Q: The target is dephospho-CoA kinase from Campylobacter jejuni subsp. jejuni serotype O:2: MKNAFFVTASIACGKSTFIEIANSLGFKSISADKIAHKILDENALELEKIFSPFSLKNLLKKEKKIDRKILGEIVFNNKEAKKILENFTHPKIRAKILEQMQILDKENKAFFVEIPLFFESGAYENLGKVIVIYTPKELSLKRIMQRDKLSLEAAKARLDSQIDIEEKLKKADFIIKNTNSYADFRQECVKVIQEISKGNM

The starting binder is a nanobody, numbered sequentially along its chain: QLQLVESGGGLVQPGGSLRLSCEASGSISNIFIMAWYRQAPGKQRELVAWITDDGSTNYADSVKGRFTISRDNAKNTVYLQMNSLRPEDTAIYYCAALQLRSGSFIDHWGKGTPVTVSS

Predicted complex (target, then binder):
């Protein structure tokens, strides 16, 4: 789709701030995480059928919505139950994202799709252009150590758990650096959104 | 991604109280459930309490009426108020979270905070 821009970020890098700025400038967005929550409620009856063998407790609330407490009990520390849930939800989430993207693409205006682990998942490759928000490794380590009260070794381990930022940057259509103040980051976000708006005319 | 850090454990006499805290940081969106588990030496890890994103709570029978779970969304922190502590409550207490990220359900665990109840 020509108007779709996927937004992903390295750890602690300001993806939610970018989306907030884009929305304030009149651009719509799609959140994969919010859609995932809706999928649970929209498929409550089928989820009850799938998971009733895992618990004697009733998985449904009065309004035919999934009881999140009982579902949580089933999937916590149960690798097989969690995998069954994911296999059920992943294709439905992707289909819903594609449906919403098709609706927004008809408006002939850029829109943003928020995928936190875009490259790691691989499920959304080639569906639009990609915006990568990043903080240089040295600054990311400093921020993680200060925010999370971690040693340098622990912060490095946490940062290294993701695909290397250098590889992500090679695949990006747009890059936003978060290296300075919030005001500087905000200006960089606005600049990129304006570039996208002009090029998408 | 999501990091959970527990605090507030320690040594306490029977009948005493402790308040555990677990602060979430990093990728904190869409945390479906936050929970406290505990593991005593030589025993399996067991659920103590959980709290959902809409504030619903659940407790193990062994702690009902003595323990209270609560959540401060502004601080991204979950608490476990433990009253009338007994020697049987001695364990390592773990914070856990179930997060929905991009179509995957990810469980996160803290490193644990020890609680010892002894005279």
């Amino acid at each position: 789709m020509k108007n779709a821009f996927f937004v992903t970020a390295s750890i602690a890098c300001g993806k939610s701030t970018f989306i907030e700025i884009a929305n304030s400038l009149g651009f719509k967005s799609i959140s994969a995480d919010k859609i995932a929550h809706k999928i649970l409620d929209e498929n409550a009856l089928e989820l009850e059928k799938i998971f009733s063998p895992f618990s004697l407790k009733n998985l449904l609330k009065k309004e035919k919505k999934i009881d999140r407490k009982i579902l949580g009990e089933i999937v916590f520390n149960n690798k097989e139950a969690k995998k069954i849930l994911e296999n059920f939800t992943h294709p439905k989430i992707r289909a819903k994202i594609l449906e919403q993207m098709q609706i927004l693409d008809k408006e002939n205006k850029a829109f943003f799709v928020e995928i936190p682990l875009f490259f790691e998942s691989g499920a959304y490759e080639n569906l639009g252009k990609v915006i990568v928000i990043y903080t240089p490794k040295e600054l990311s380590l400093k921020r993680i150590m200060q925010r999370d009260k971690l040693s340098l070794e622990a912060a490095k381990a946490r940062l290294d758990s993701q695909i290397d930022i250098e590889e992500k940057l090679k695949k990006a259509d747009f890059i936003i650096k978060n290296t300075n103040s919030y005001a500087d980051f905000r200006q960089e976000c606005v600049k990129v959104i304006q570039e996208i708006s002009k090029g998408n005319m | 991604q999501l990091q959970l850090v527990e605090s507030g454990g320690g040594l306490v006499q029977p009948g005493g109280s402790l308040r555990l805290s677990c602060e979430a940081s990093g990728s904190i969106s869409n945390i479906f459930i936050m929970a406290w588990y505990r593991q005593a030496p030589g025993k399996q890890r067991e659920l103590v309490a959980w709290i959902t994103d809409d504030g619903s709570t659940n407790y193990a029978d062994s702690v009902k009426g003595r323990f209270t779970i609560s959540r401060d969304n502004a601080k991204n922190t979950v608490y476990l108020q433990m009253n009338s502590l007994r020697p049987e409550d001695t364990a390592i207490y773990y914070c856990a979270a179930l997060q929905l990220r991009s179509g995957s359900f990810i469980d996160h665990w803290g490193k644990g905070t020890p609680v010892t109840v002894s005279s």

A: All structures and outcomes here are computed predictions rather than measurements.

Q: True or false: G103Y, in the binder's CDR3 loop, weakens binding.

A: False; predicted binding barely shifts. Flexible glycine becomes a bulky aromatic, but neither version has a reliable pose, so the starting sequence remains the working design.

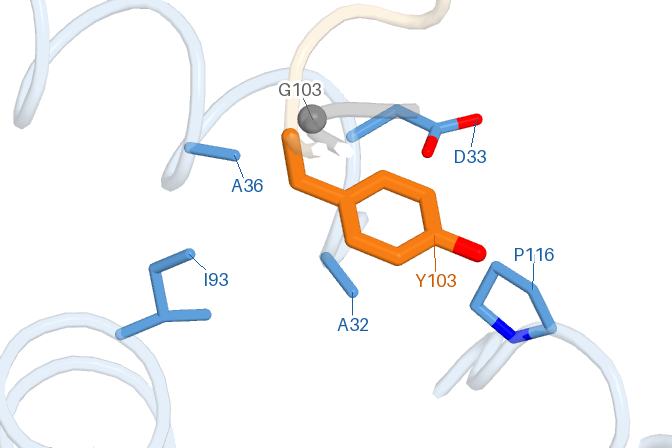
G103Y near target Asp33, Ala36 and Ile93, with the old binder laid onto the new pose, the old residue gray, the new one orange and target residues blue. Dashes in these pictures mark polar contacts in a single prediction; some don't hold up in repeat predictions, and the text doesn't count them.

Q: Can F32D, in CDR1, be regarded as beneficial?

A: No, it is predicted to be inconsequential. Trading an aromatic ring for a short acid leaves the binder without a settled placement.

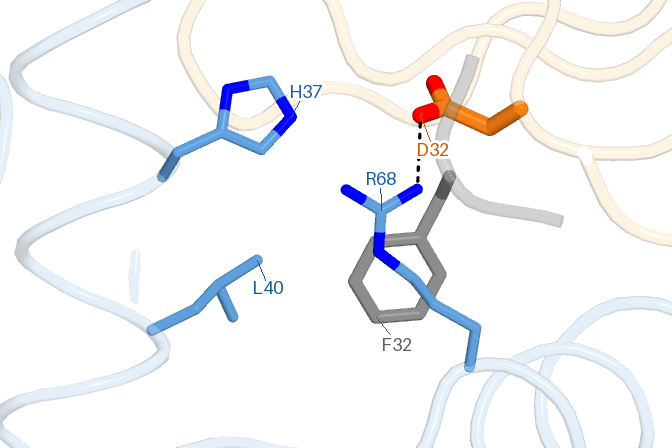
F32D with target His37, Leu40 and Arg68.

Q: Which direction does affinity move with R101E, in CDR3?

A: Nowhere; predicted affinity stays put. The charge reverses, yet the pose is too uncertain to assign contacts to either side chain.

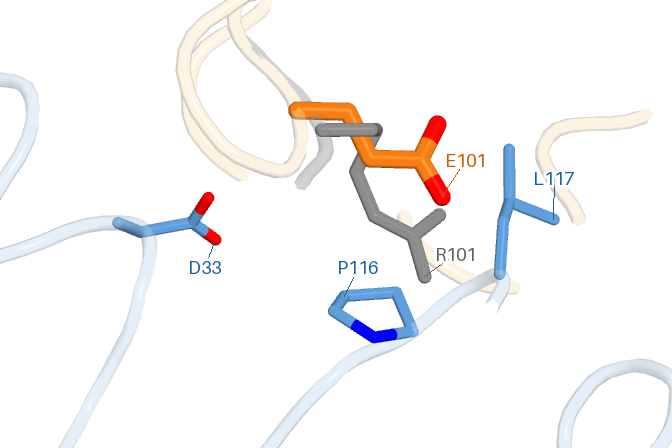
R101E with target Asp33, Pro116 and Leu117.

Q: True or false: combining F32Y and G103T makes a weaker binder.

A: False; modelled binding hardly changes. A hydroxyl on the CDR1 ring and a small branched residue in CDR3 still yield no dependable pose.

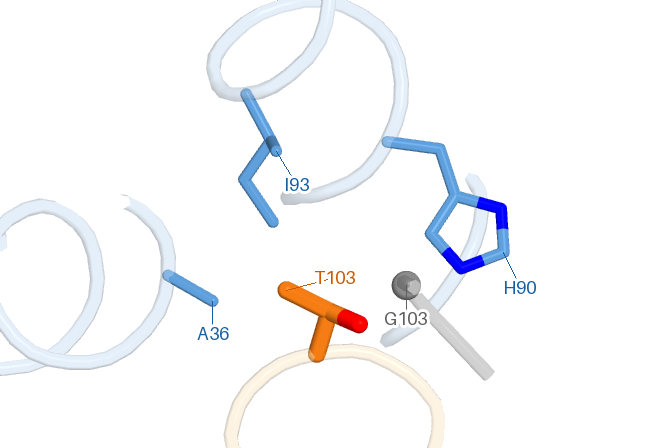
G103T with target Ala36, His90 and Ile93.

Q: Is L98W, in CDR3, beneficial for engaging the target?

A: No, its computed effect is negligible. The larger hydrophobic surface of tryptophan does not settle where the binder sits.

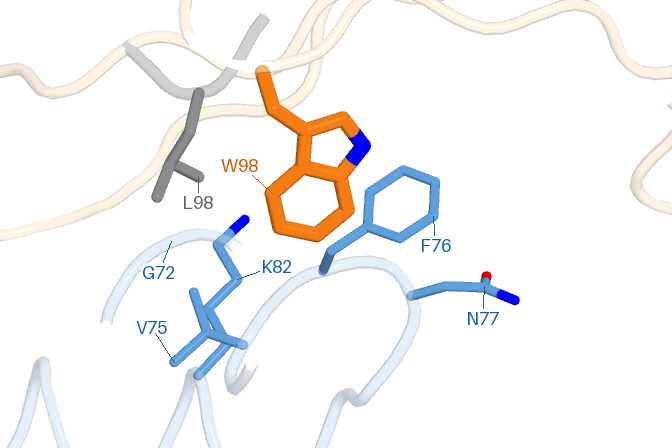
L98W with target Gly72, Val75 and Phe76.

Q: Which way does affinity go with S29R, in CDR1?

A: It is expected to stay level. Where no contact could be assigned before, binder Arg29 grazes target Asp33. The charges are complementary, but so light a touch probably adds little.

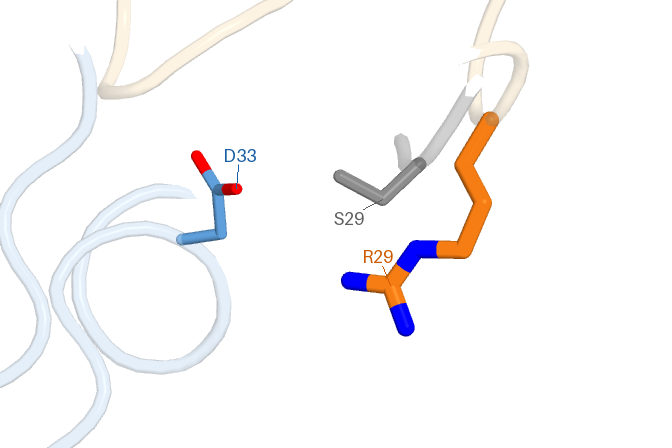
S29R with target Asp33.

Q: True or false: S104R, in CDR3, weakens binding.

A: False; predicted binding is about the same. Placement is unresolved with either the small serine or the long, positive arginine, and the working design is still the starting sequence.

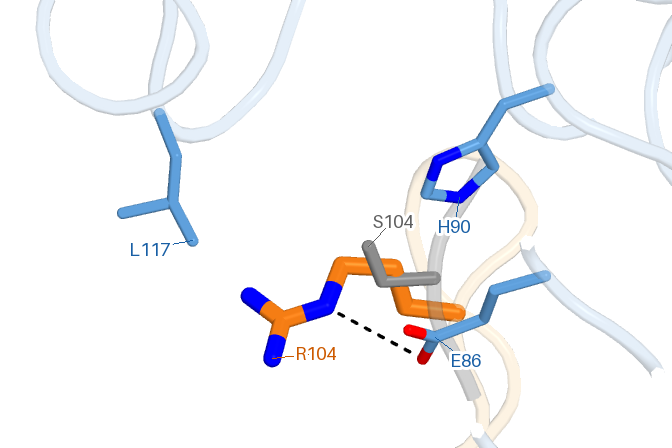
S104R with target Glu86, His90 and Leu117.

Q: Can G26E, in CDR1, be regarded as beneficial?

A: Yes, the predicted gain is large, and this mutant becomes the working design. The binder now takes a defined pose, although its Glu26 makes no consistent target contact. Replacing glycine may restrict the loop's shape, or the added charge may matter, but the contacts do not explain the gain.

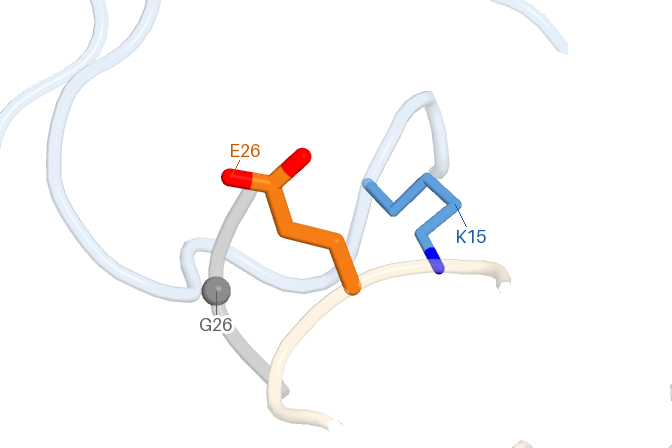
G26E with target Lys15, the old binder laid onto the new pose.

Q: Where does affinity move with I28Y, also in CDR1?

A: Predicted affinity stays put, so the mutation is left out. Neither Ile28 nor Tyr28 holds a target contact. Elsewhere, binder Asn30 gains a hydrogen bond to target Asp33 while binder Asn58 leaves target Lys69, changes that may offset each other.

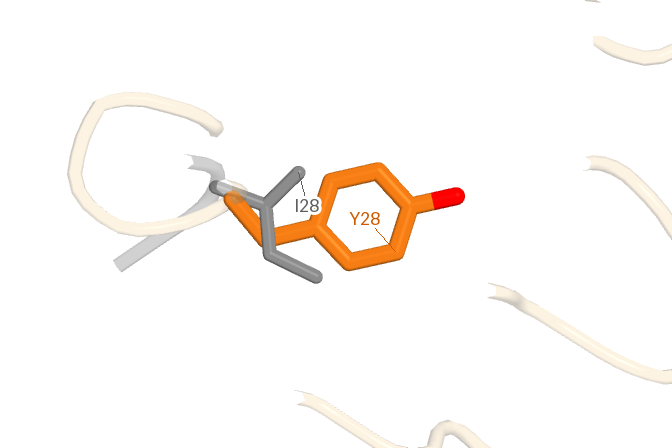
I28Y, with no target residue close enough to draw.

Q: True or false: F32E makes the working design a weaker binder.

A: True, it is predicted to be far weaker. Binder Phe32 rests against target Leu40, Arg68 and Leu71, and with glutamate the defined pose disappears. The ring probably suits the leucines and the arginine's hydrocarbon stem much better than an acid does. F32D presumably cost nothing earlier because there was no settled pose to lose.

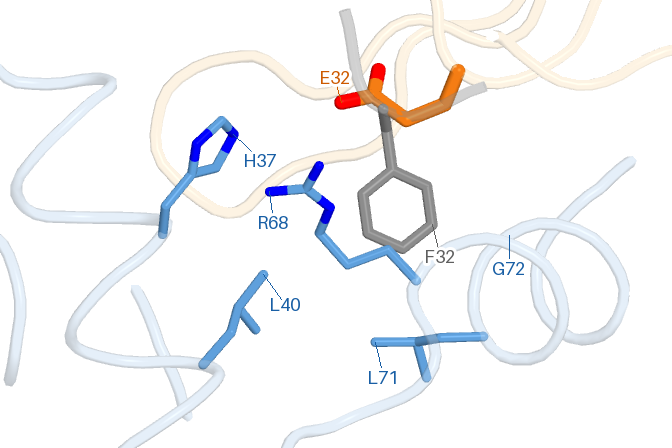
F32E with target Leu40, Arg68 and Leu71.

Q: Does N58Q, in CDR2, count as beneficial?

A: No, it is computed to be inconsequential here and is not kept. Binder Asn58 lies against target Lys69, whereas the longer Gln58 hydrogen-bonds to target Glu73, apparently an even trade.

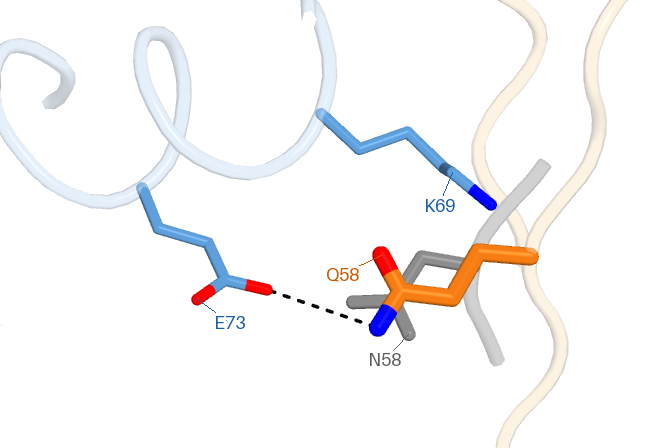
N58Q with target Lys69 and Glu73.

Q: Which direction does affinity take with S102Q, in CDR3?

A: Downward, in the prediction. Binder Ser102 makes backbone hydrogen bonds to target Asp33 and His90. Gln102 keeps the first, loses the second and reaches target Pro116, Leu117 and Ser121. Meanwhile, binder Phe32 and Asp53 lose packing against target Leu40 and Arg68, respectively. The longer side chain may gain its contacts at the expense of the surrounding fit.

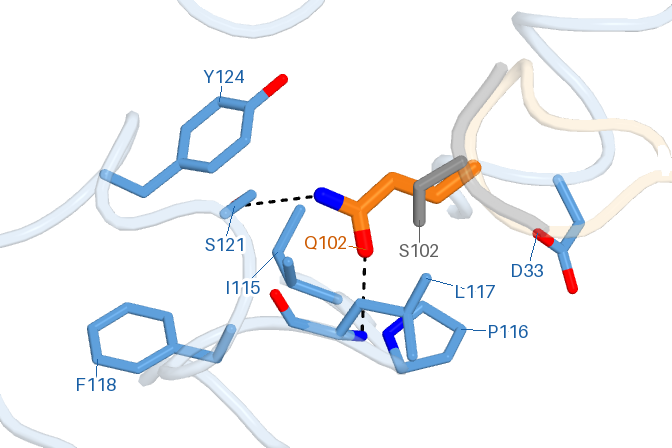
S102Q with target Asp33, Pro116, Leu117 and Ser121.

Q: True or false: F105D, in CDR3, weakens binding.

A: True, predicted binding is slightly weaker. Binder Phe105 nestles against target Lys82 and Leu85, while Asp105 puts a negative charge near target Glu86. The pose shifts, and binder Ser102 loses its backbone hydrogen bonds. Lost packing and charge repulsion are both plausible causes.

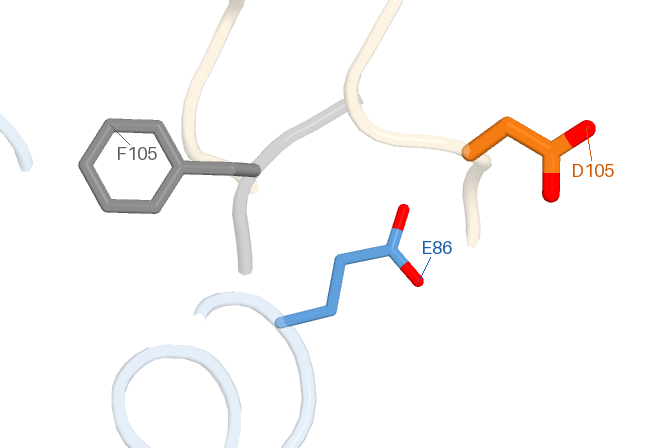
F105D with target Glu86, the old binder laid onto the new pose.

Q: Can L100Y with R101S, both in CDR3, be regarded as beneficial?

A: No, the pair is predicted to be neutral and is dropped. Like leucine, binder Tyr100 contacts target Ala36, His37 and Leu40, and it adds a hydrogen bond to the Ala36 backbone. Binder Arg101 has a salt bridge to target Asp33 and packing against Pro116 and Leu117, but Ser101 only brushes Asp33 and Pro116. A gain and a loss may cancel.

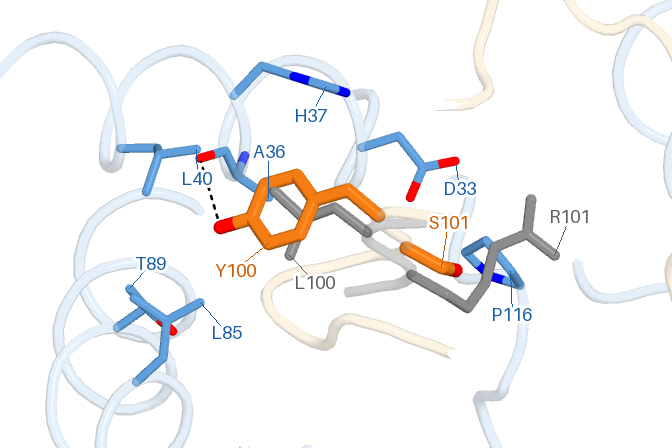
L100Y and R101S with target Asp33, Ala36, His37, Leu40 and Pro116.

Q: Which way does affinity move with L100Y and S102G together?

A: Upward, as modelled, and both join G26E in the working design. Binder Tyr100 again keeps leucine's packing partners and adds the bond to the target's Ala36 backbone. Binder Gly102 retains the backbone bond to target Asp33, though not the one to His90. Glycine may help the loop accommodate the larger ring, but neither mutation is tried alone, so the credit belongs to the pair.

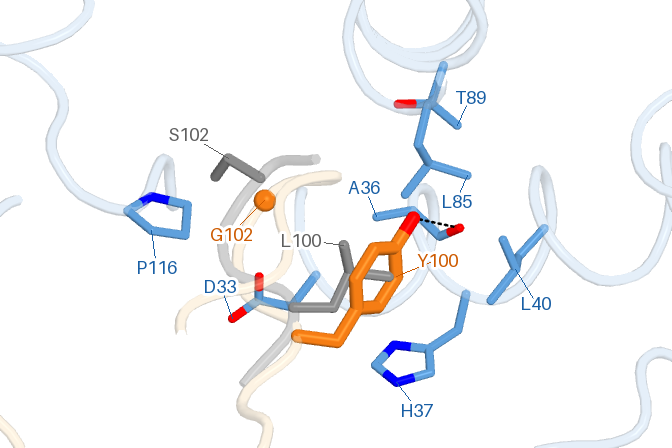
L100Y and S102G with target Asp33, Ala36, His37 and Leu40.

Q: True or false: adding R101S to this working design weakens binding.

A: True, computed binding slips slightly, so arginine stays. Here binder Arg101 leans on target Pro116 without the earlier salt bridge, and Ser101 merely skims target Asp33 and Pro116. That suggests the long side chain is useful for packing, apart from its charge.

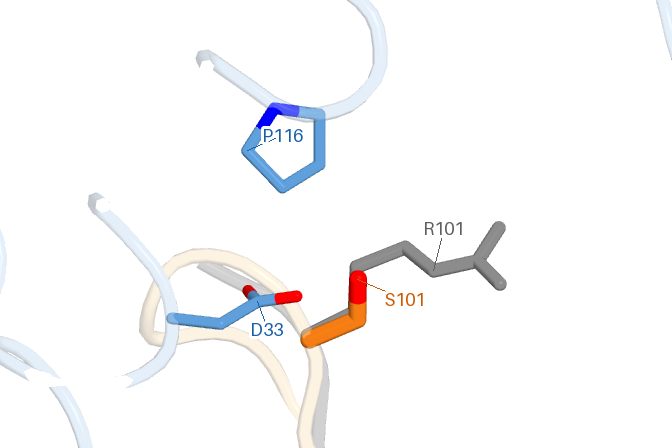
R101S with target Asp33 and Pro116.

Q: Is N58Q beneficial in this background?

A: Yes, it gives a slight predicted benefit and enters the working design. Binder Asn58 has only marginal contact with target Lys69, and Gln58 is similarly marginal with Lys69 and Glu73. These contacts do not explain why a previously neutral mutation now helps.

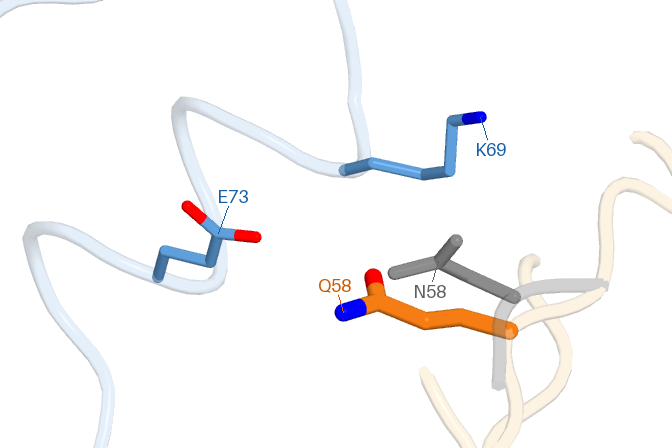
N58Q with target Lys69 and Glu73.

Q: Which direction does affinity move with S104R and D107T, both in CDR3?

A: Slightly downward in the prediction, so neither is kept. Binder Ser104 hydrogen-bonds to target Glu86 and His90, while Arg104 lies against both and forms a salt bridge with Glu86. Binder Thr107 stays against target Phe76 but replaces the salt bridge from Asp107 to target Lys82 with a hydrogen bond. Binder Asp54 also loses its salt bridge to target Lys61. The new pairing may not repay these losses, though neither mutation can be blamed alone.

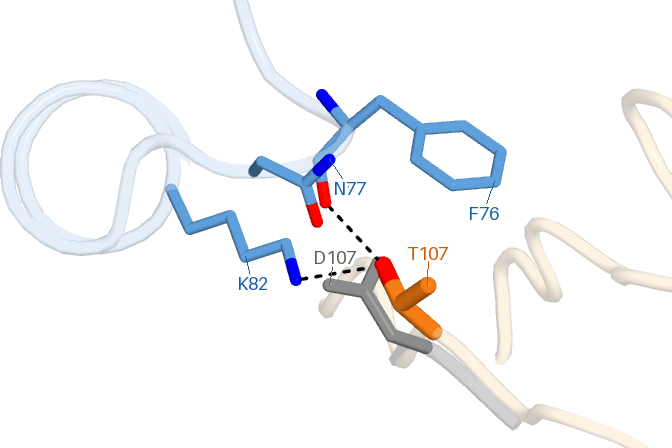
D107T with target Phe76, Asn77 and Lys82.

Q: Which design is best overall?

A: The one carrying G26E, N58Q, L100Y and S102G. It is predicted to bind far better than the start, with moderate confidence in its interface: QLQLVESGGGLVQPGGSLRLSCEASESISNIFIMAWYRQAPGKQRELVAWITDDGSTQYADSVKGRFTISRDNAKNTVYLQMNSLRPEDTAIYYCAALQYRGGSFIDHWGKGTPVTVSS

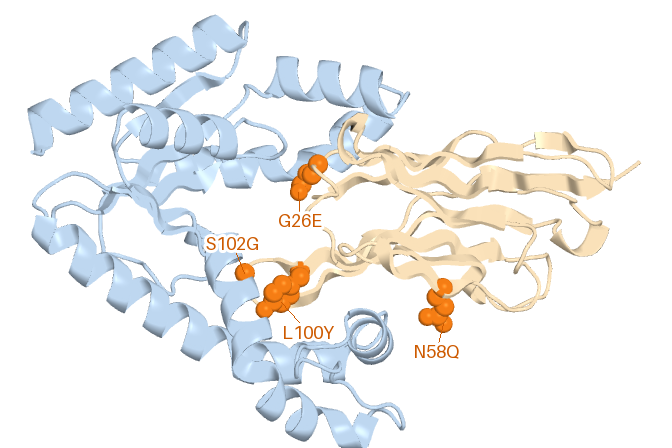
The whole final complex, with the target pale blue, the binder pale orange and side chains that differ from the start as orange spheres.

Q: What does this target want from a binder?

A: The predictions favor aromatic side chains on its hydrophobic patches: binder Phe32 against target Arg68 and Leu71, binder Tyr100 against target Ala36, His37 and Leu40, and binder Phe105 against target Leu71, Val75, Lys82 and Leu85. Target Phe76 is also surrounded by binder residues, including Tyr37, Leu98 and Trp109.

Around this packing, they favor a long side chain at binder position 101 and a small residue at 102, whose backbone bonds to target Asp33 and His90 in the final model. Binder Ser104 hydrogen-bonds to target Glu86 and His90, while binder Asp53, Asp54 and Asp107 pair with target Arg68, Lys61 and Lys82, respectively. Binder Glu26 is strongly favored and Gln58 slightly, with no clear contact to explain either.

They disfavor acids in place of binder Phe32 or Phe105, glutamine at 102, serine at 101, and S104R combined with D107T. Extra contacts appear to help only when the existing fit largely survives.